# Reading a nanobody interface through its substitutions

The target is a YchJ-like middle NTF2-like domain-containing protein from Corynebacterium.

Target sequence: MMCPCGSGTPYEQCCGVYHRGAPAPTPEALMRSRYTAFVRGDAAYLHRTHAPETRPARYELDPNIQYFALKVHSAVGNTVEFSAHYLVKNQPTAAIPGGILAGLGEGIPGVQRELSRFRKEGNQWLYVAGTMKADAKTGGSP

Starting nanobody, numbered sequentially along the chain: QVQLQESGGGLVQAGGSLRLSCAASGNSSAINNIGWYRQAPGKEREFVAAIRGPAILDYADSVKGRFTISRDNAKNTVYLQMNSLKPEDTAVYYCASGNGRYWGQGTQVTVSS

Predicted starting complex, target first:
Amino acid sequence: MMCPCGSGTPYEQCCGVYHRGAPAPTPEALMRSRYTAFVRGDAAYLHRTHAPETRPARYELDPNIQYFALKVHSAVGNTVEFSAHYLVKNQPTAAIPGGILAGLGEGIPGVQRELSRFRKEGNQWLYVAGTMKADAKTGGSP
Amino acid sequence: QVQLQESGGGLVQAGGSLRLSCAASGNSSAINNIGWYRQAPGKEREFVAAIRGPAILDYADSVKGRFTISRDNAKNTVYLQMNSLKPEDTAVYYCASGNGRYWGQGTQVTVSS
Repeated sequence: MMCPCGSGTPYEQCCGVYHRGAPAPTPEALMRSRYTAFVRGDAAYLHRTHAPETRPARYELDPNIQYFALKVHSAVGNTVEFSAHYLVKNQPTAAIPGGILAGLGEGIPGVQRELSRFRKEGNQWLYVAGTMKADAKTGGSP
Repeated sequence: QVQLQESGGGLVQAGGSLRLSCAASGNSSAINNIGWYRQAPGKEREFVAAIRGPAILDYADSVKGRFTISRDNAKNTVYLQMNSLKPEDTAVYYCASGNGRYWGQGTQVTVSS
């Protein structure tokens, strides 16, 4: 099975390596492995790779969210900017325009665009926090 | 800029249910990172529940199993379904953006014994 992160590599040789315990070598590798963990419902991996100072007490994943595509826009220093595309299931579907969306089931599509920060602790990268990028008006000007 | 408007508060007997709504405007993706907070008289505001990015649901221990946060993307609205309400849930409930910059006006929830 090809890795859900879109690397073009099978899961077992991509994000699966990190899910089985190898430390991700870069913030981008960690981010892709966390994306794949969301796809697979692996809350334990998400919890242990999230920095404690910012992590929820419990990782509860919403079963009505189905991710289906990842685009990495940049990976610089300790940051990664990406778009993760998802469906919200159990929503009215009357407003899906344009007929067929390839690879989508029923649900309302959405996009999570995020600039994420990471830090290294020992030999392991951790996700710290992210800024949602869907509205550029908050981009920190004056 | 995000504008948030709560609704759905009221008076309910212990054991009852209410659903709060938080309608967001001005930013179509605001509901991807929205939290609910509450403040009882004489107490500090406390965290209740949040959507932290579209896929993570976060609940305070005191409400886990009784409250459910959800969203309707078409209406740009986040909901808090509150079941098995107790008098200690009495408070003004606020919705807020994840960065804490934008807050609603609050809606009163009163649970009588």

All structures and binding outcomes here are computer predictions, not measurements.

## The CDR2 strand and CDR1

Which is predicted to bind more tightly, the starting baseline or a mutant with L57→I and Y59→V? Binder L57 forms a backbone hydrogen bond with target E60 and lies against E60 and D62. Binder Y59 also rests on E60.

Prediction: The baseline, by a wide margin. The mutant has no reliable bound arrangement. Both new side chains branch close to the backbone and may disturb its pairing with the target, though either could be responsible.

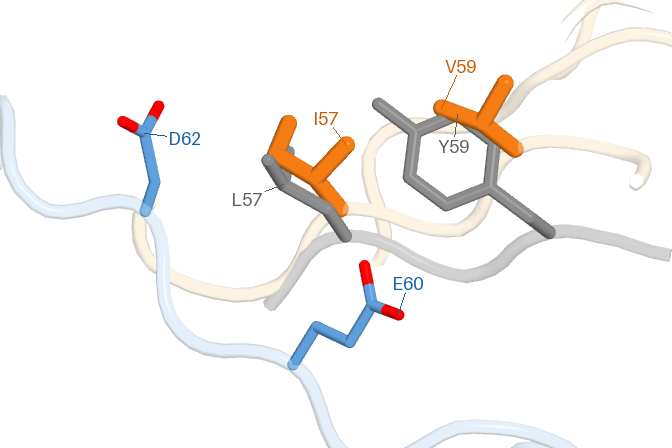
L57→I and Y59→V beside target E60 and D62, with old side chains gray, new ones orange and target residues blue. Here and below, any dashes link polar atoms that lie close in one sampled model; the discussion ignores those that don't recur across predictions.

What is the computed verdict on S29→A with I56→N? Binder S29 has no lasting target contact, while I56 nestles against target F38 and Y59.

Prediction: Unfavorable, with much weaker binding expected. The mutant cannot be placed with confidence. A polar amide is probably a poor substitute for a hydrocarbon beside aromatic rings.

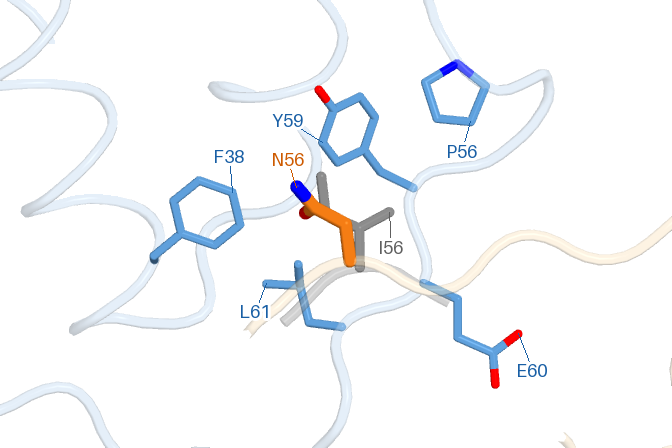
I56→N overlaid on the baseline pose, near target F38, Y59 and L61.

Are S29→N and N99→D expected to make the nanobody stickier? Neither S29 in CDR1 nor N99 in CDR3 touches the target consistently.

Prediction: Yes, stickier, and both substitutions enter the baseline. Binder N29 hydrogen-bonds to the backbone of target K133. Target Y86 also gains packing from binder N32 and a hydrogen bond from binder N73. Since D99 finds no steady partner, N29 is the likelier contributor, but it is not tested alone.

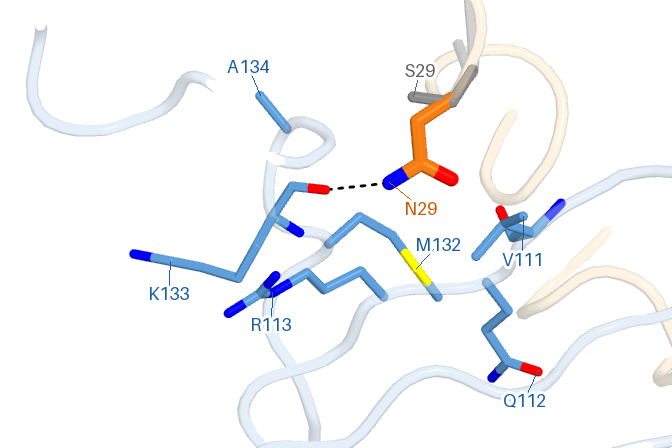
S29→N with target R113, M132 and K133.

## The CDR2 tip and its neighbors

Is a mutant with A55→L and Y59→H predicted to bind worse? Binder A55 sits against target F38, I65 and Y67, its backbone bonded to that of D62. In this baseline, binder Y59 only grazes target E60.

Prediction: Yes, worse. L55 keeps alanine's contacts and H59 adds a hydrogen bond to E60, so the contacts do not explain the loss. Leucine may crowd a space better suited to a methyl group.

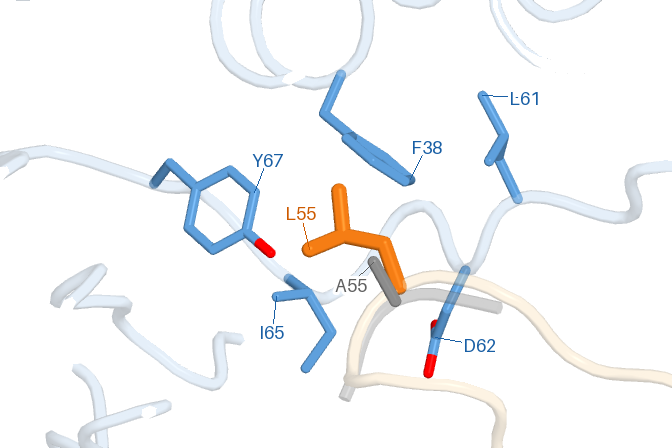
A55→L among target F38, D62, I65 and Y67.

Which is expected to hold the target better, the baseline or a mutant with N29→Q and I56→G? Binder N29 bonds to the target's K133 backbone, and I56 meets target F38 and Y59.

Prediction: The baseline, by far. No dependable complex emerges for the mutant. Glycine removes the hydrophobic side chain and may loosen the backbone, while glutamine may put its amide beyond the useful position.

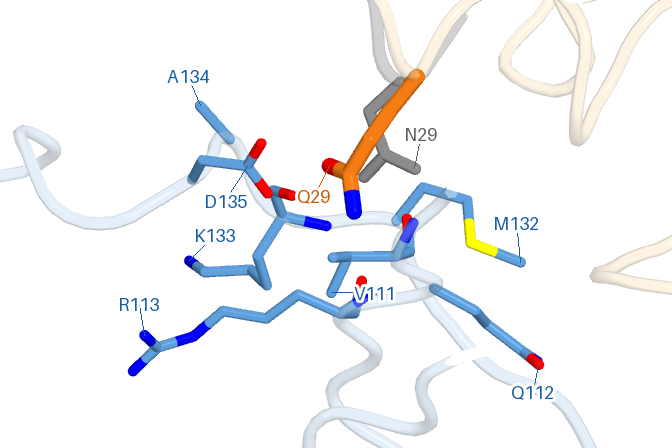
N29→Q overlaid on the baseline pose, near target R113, M132 and K133.

How does modelled binding fare with G53→Q and I56→E? Binder G53 brushes target Q112 and M132, and I56 lies against the rings of target F38 and Y59.

Prediction: It weakens sharply, and the mutant's placement is uncertain. Burying a charge beside those rings would be costly, and position 53 may lack room for glutamine. Asparagine, glycine and glutamate at 56 all accompany large losses, suggesting a need for hydrophobic bulk.

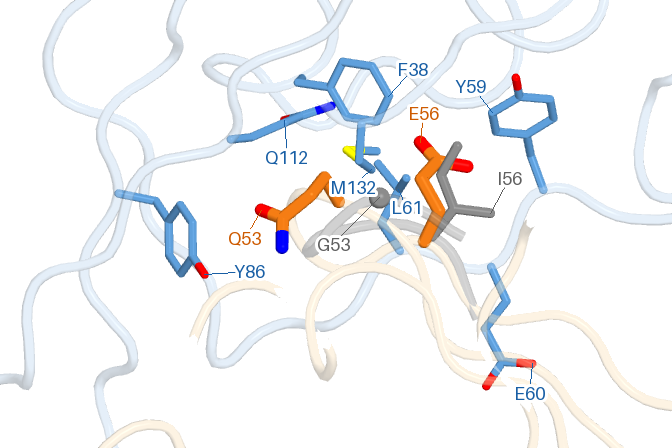
G53→Q and I56→E overlaid on the baseline pose, with target F38, Y59, Q112 and M132.

Is the nanobody predicted to be stickier with P54→N and Y59→I? Binder P54 fits against target Y67, Y86 and Q112, while binder Y59 skims target E60.

Prediction: No, far less sticky. There is no trustworthy structure from which to read new contacts. Proline both restrains a loop and offers a nonpolar ring to neighboring tyrosines, and asparagine probably replaces neither function. The substitution at 59 may share the blame.

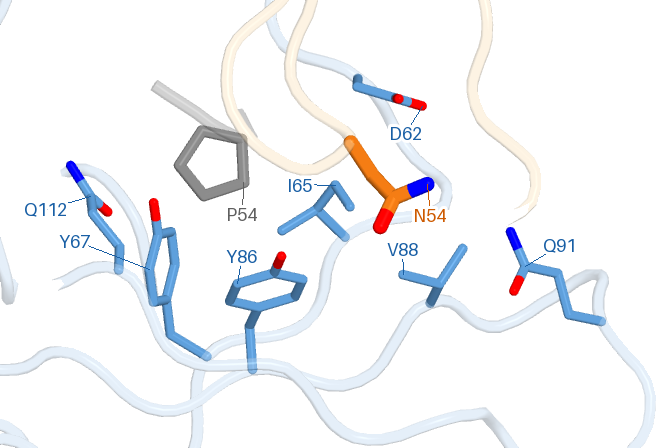
P54→N overlaid on the baseline pose, near target Y67, Y86 and Q112.

Will D58→L with Y59→N weaken computed binding? These binder residues make only glancing contact, D58 with target P56 and Y59 with target E60.

Prediction: Yes, greatly. The mutant settles into no convincing pose. Such light contacts do not account for so large a loss, so these residues may also support the shape of the nanobody's own strand.

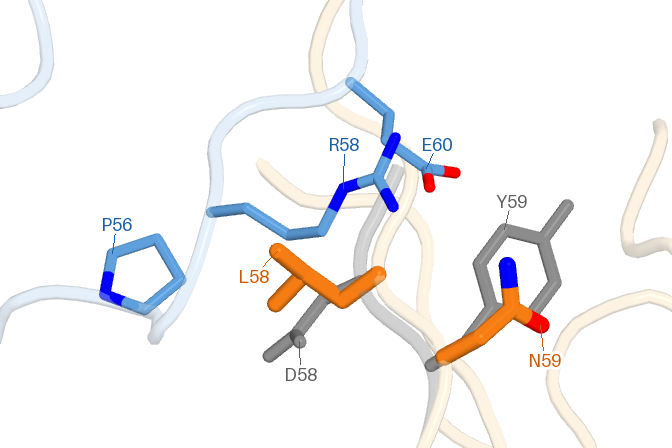
D58→L and Y59→N beside target P56, R58 and E60.

Set a mutant with A55→V and Y59→W beside the baseline: which is expected to bind more tightly? Binder A55 is tucked against target F38, I65 and Y67, and binder Y59 just reaches target E60.

Prediction: The baseline, by a large margin. The mutant's binding geometry is unresolved. Both substitutions add bulk, and valine's branch could interfere with the backbone hydrogen bond to target D62.

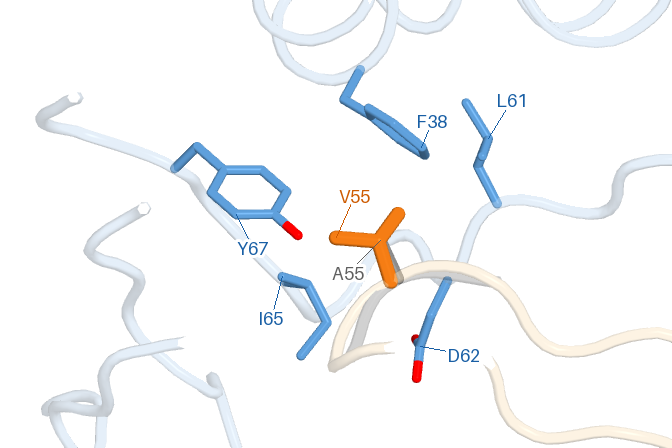
A55→V with target F38, D62, I65 and Y67.

What is the computed verdict on N29→I with A55→E? Binder N29 hydrogen-bonds to target K133, and A55 faces the hydrophobic patch of target F38, I65 and Y67.

Prediction: Strongly unfavorable, with no credible bound structure. Isoleucine's side chain cannot hydrogen-bond, and glutamate would bring charge to a nonpolar patch near acidic target D62. Every larger residue tried at 55 accompanies a loss, though always with a second substitution.

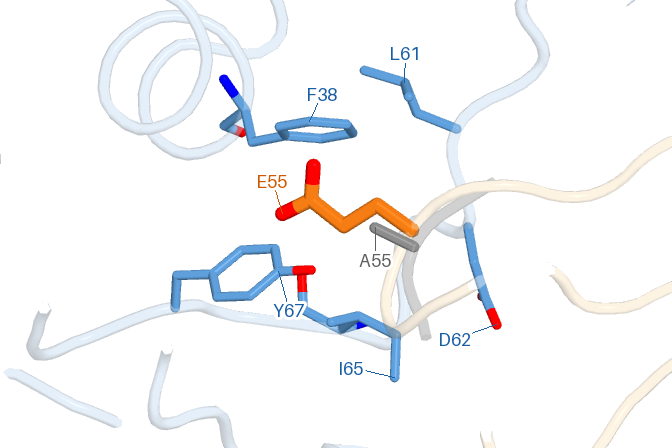
A55→E overlaid on the baseline pose, among target F38, D62, I65 and Y67.

## Around target Y86 and Y59

Are N32→T and G53→Y expected to make the binder stickier? Binder N32 lies against target Y86 and hydrogen-bonds to it and to the V111 backbone. Binder G53 lightly touches target Q112 and M132.

Prediction: No, much less sticky. The mutant's position on the target is unclear. Threonine may fail to reproduce asparagine's hydrogen bonds, and tyrosine, like glutamine earlier, may be too large for 53.

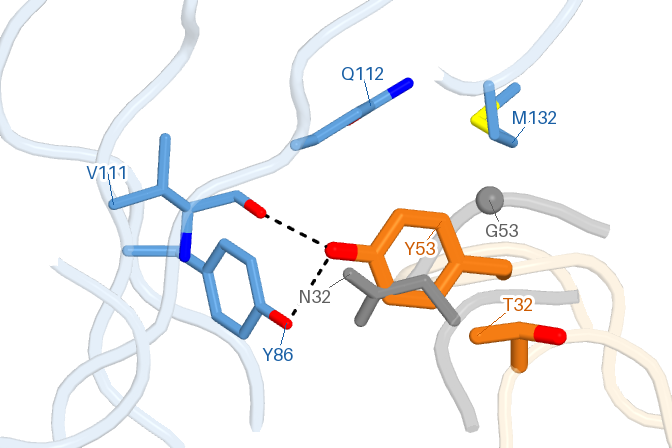
N32→T and G53→Y with target Y86, V111, Q112 and M132.

Is a mutant with I56→L and R101→D predicted to bind worse? Binder I56 rests on target F38 and Y59, while R101 in CDR3 has no stable target contact.

Prediction: No, far better, and both substitutions join the baseline. Binder L56 keeps target Y59 but trades F38 for P56. Leucine branches farther from the backbone, which may fit this surface better. D101 makes no steady contact, yet its charge reversal could act indirectly, so the credit cannot be assigned.

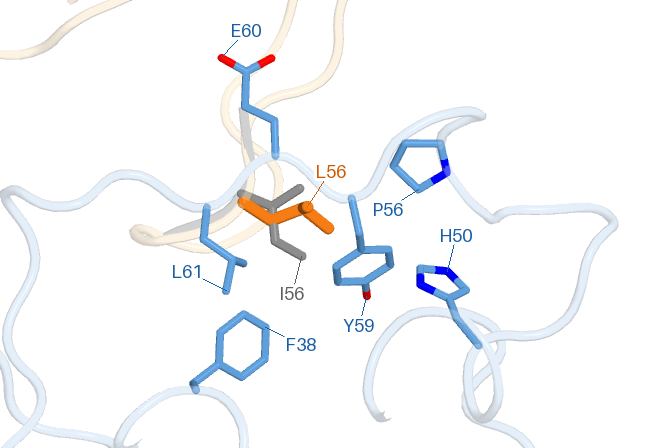
I56→L among target F38, H50, P56 and Y59.

## CDR1 and the edge of CDR2

Which is predicted to bind more tightly, this baseline or a mutant with N29→Y and D58→N? Binder N29 now bonds to the backbones of target R113 and K133 and leans on M132. Binder D58 rests against target P56.

Prediction: The baseline, by far. Y29 loses those hydrogen bonds and merely brushes target V111. N58 still meets target P56, but binder L56 loses that contact, and binder R71 loses target V88. Removing the anchor at 29 may shift the wider interface.

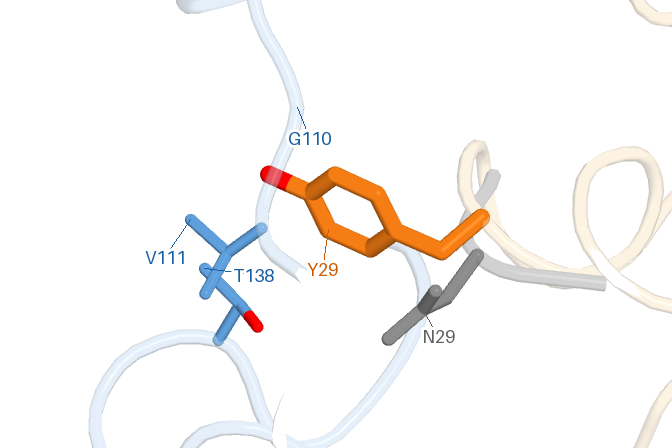
N29→Y, with the baseline binder overlaid on the mutant pose, near target G110, V111 and T138.

What is the verdict when N29→Y comes with L56→I? Binder N29 engages target R113, M132 and K133, while L56 lies against target P56 and Y59.

Prediction: Unfavorable, with weaker binding expected. Y29 lies along target M132, K133 and A134 without asparagine's hydrogen bonds. I56 returns to target F38 and Y59, and binder R71 loses target I65. Tyrosine's packing may be a poor exchange for those bonds, although reverting 56 could also explain the decline.

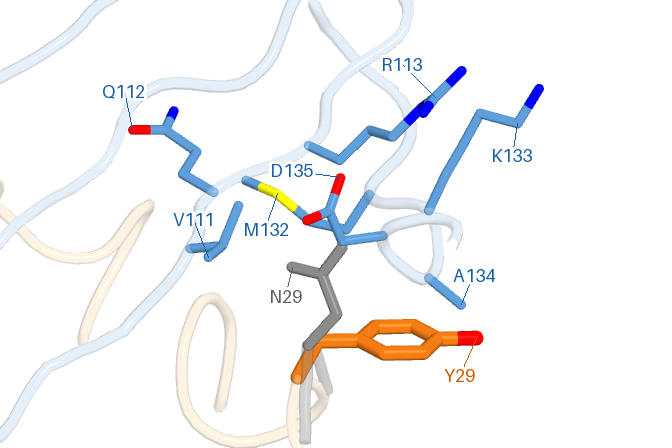
N29→Y beside target R113, M132, K133 and A134.

Are S28→T and Y59→N predicted to make the nanobody stickier? Binder S28 has no regular partner on the target, and binder Y59 sits against target E60.

Prediction: No, less sticky. T28 grazes target G140, and N59 hydrogen-bonds to target E60. Binder R71 gains a hydrogen bond to target Y86 but loses its packing against I65 and V88. As with histidine at 59, a new bond to E60 comes without an overall gain, perhaps because exposed hydrogen bonds compete with water.

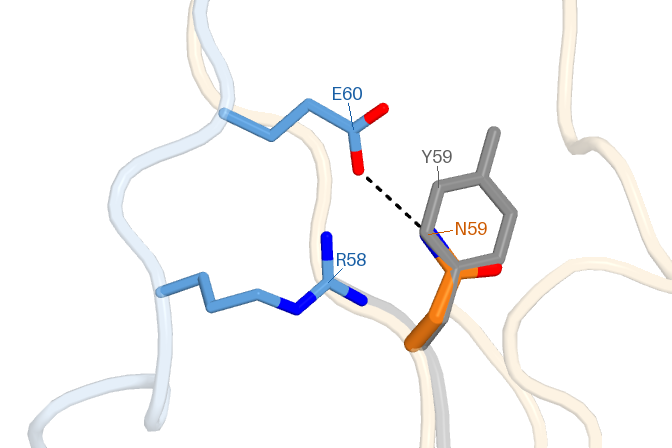
Y59→N beside target R58 and E60.

## The whole interface

The best design carries S29→N, I56→L, N99→D and R101→D. It is predicted to bind far better than the starting nanobody, with moderate confidence in the modelled interface.

Final sequence: QVQLQESGGGLVQAGGSLRLSCAASGNSNAINNIGWYRQAPGKEREFVAAIRGPALLDYADSVKGRFTISRDNAKNTVYLQMNSLKPEDTAVYYCASGDGDYWGQGTQVTVSS

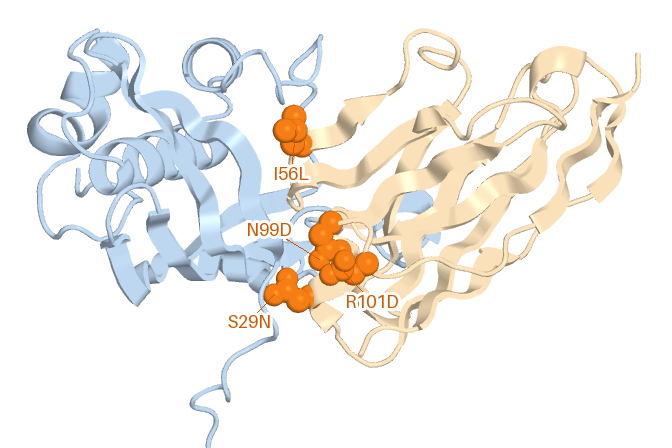
The final complex, with the target pale blue, the binder pale orange and side chains that differ from the start as orange spheres.

What does this target want from a binder? Because the substitutions come in pairs, preferences at single positions are inferences. The predictions favor a CDR2 that pairs its backbone with the target's, binder A55 with target D62 and binder L57 with target E60. They favor a compact tip, with glycine at 53, proline at 54 against target Y67 and Y86, and alanine at 55 against target F38, I65 and Y67. Position 56 appears to need a hydrophobic side chain, leucine in the best design, while binder L57, D58 and Y59 are best retained.

In CDR1, the predictions favor asparagines at 29 and 32, whose short amides suit hydrogen bonding to the target's backbone. The framework participates too, with R71 forming a salt bridge to target D62 and N73 bonding to target Y86. Aspartates at binder 99 and 101 accompany the gains without steady contacts to explain them.

The predictions argue against added bulk at binder 53 or 55, glycine or a polar or charged residue at 56, replacing the asparagines at 29 and 32, and giving up tyrosine at 59 for the sake of a hydrogen bond.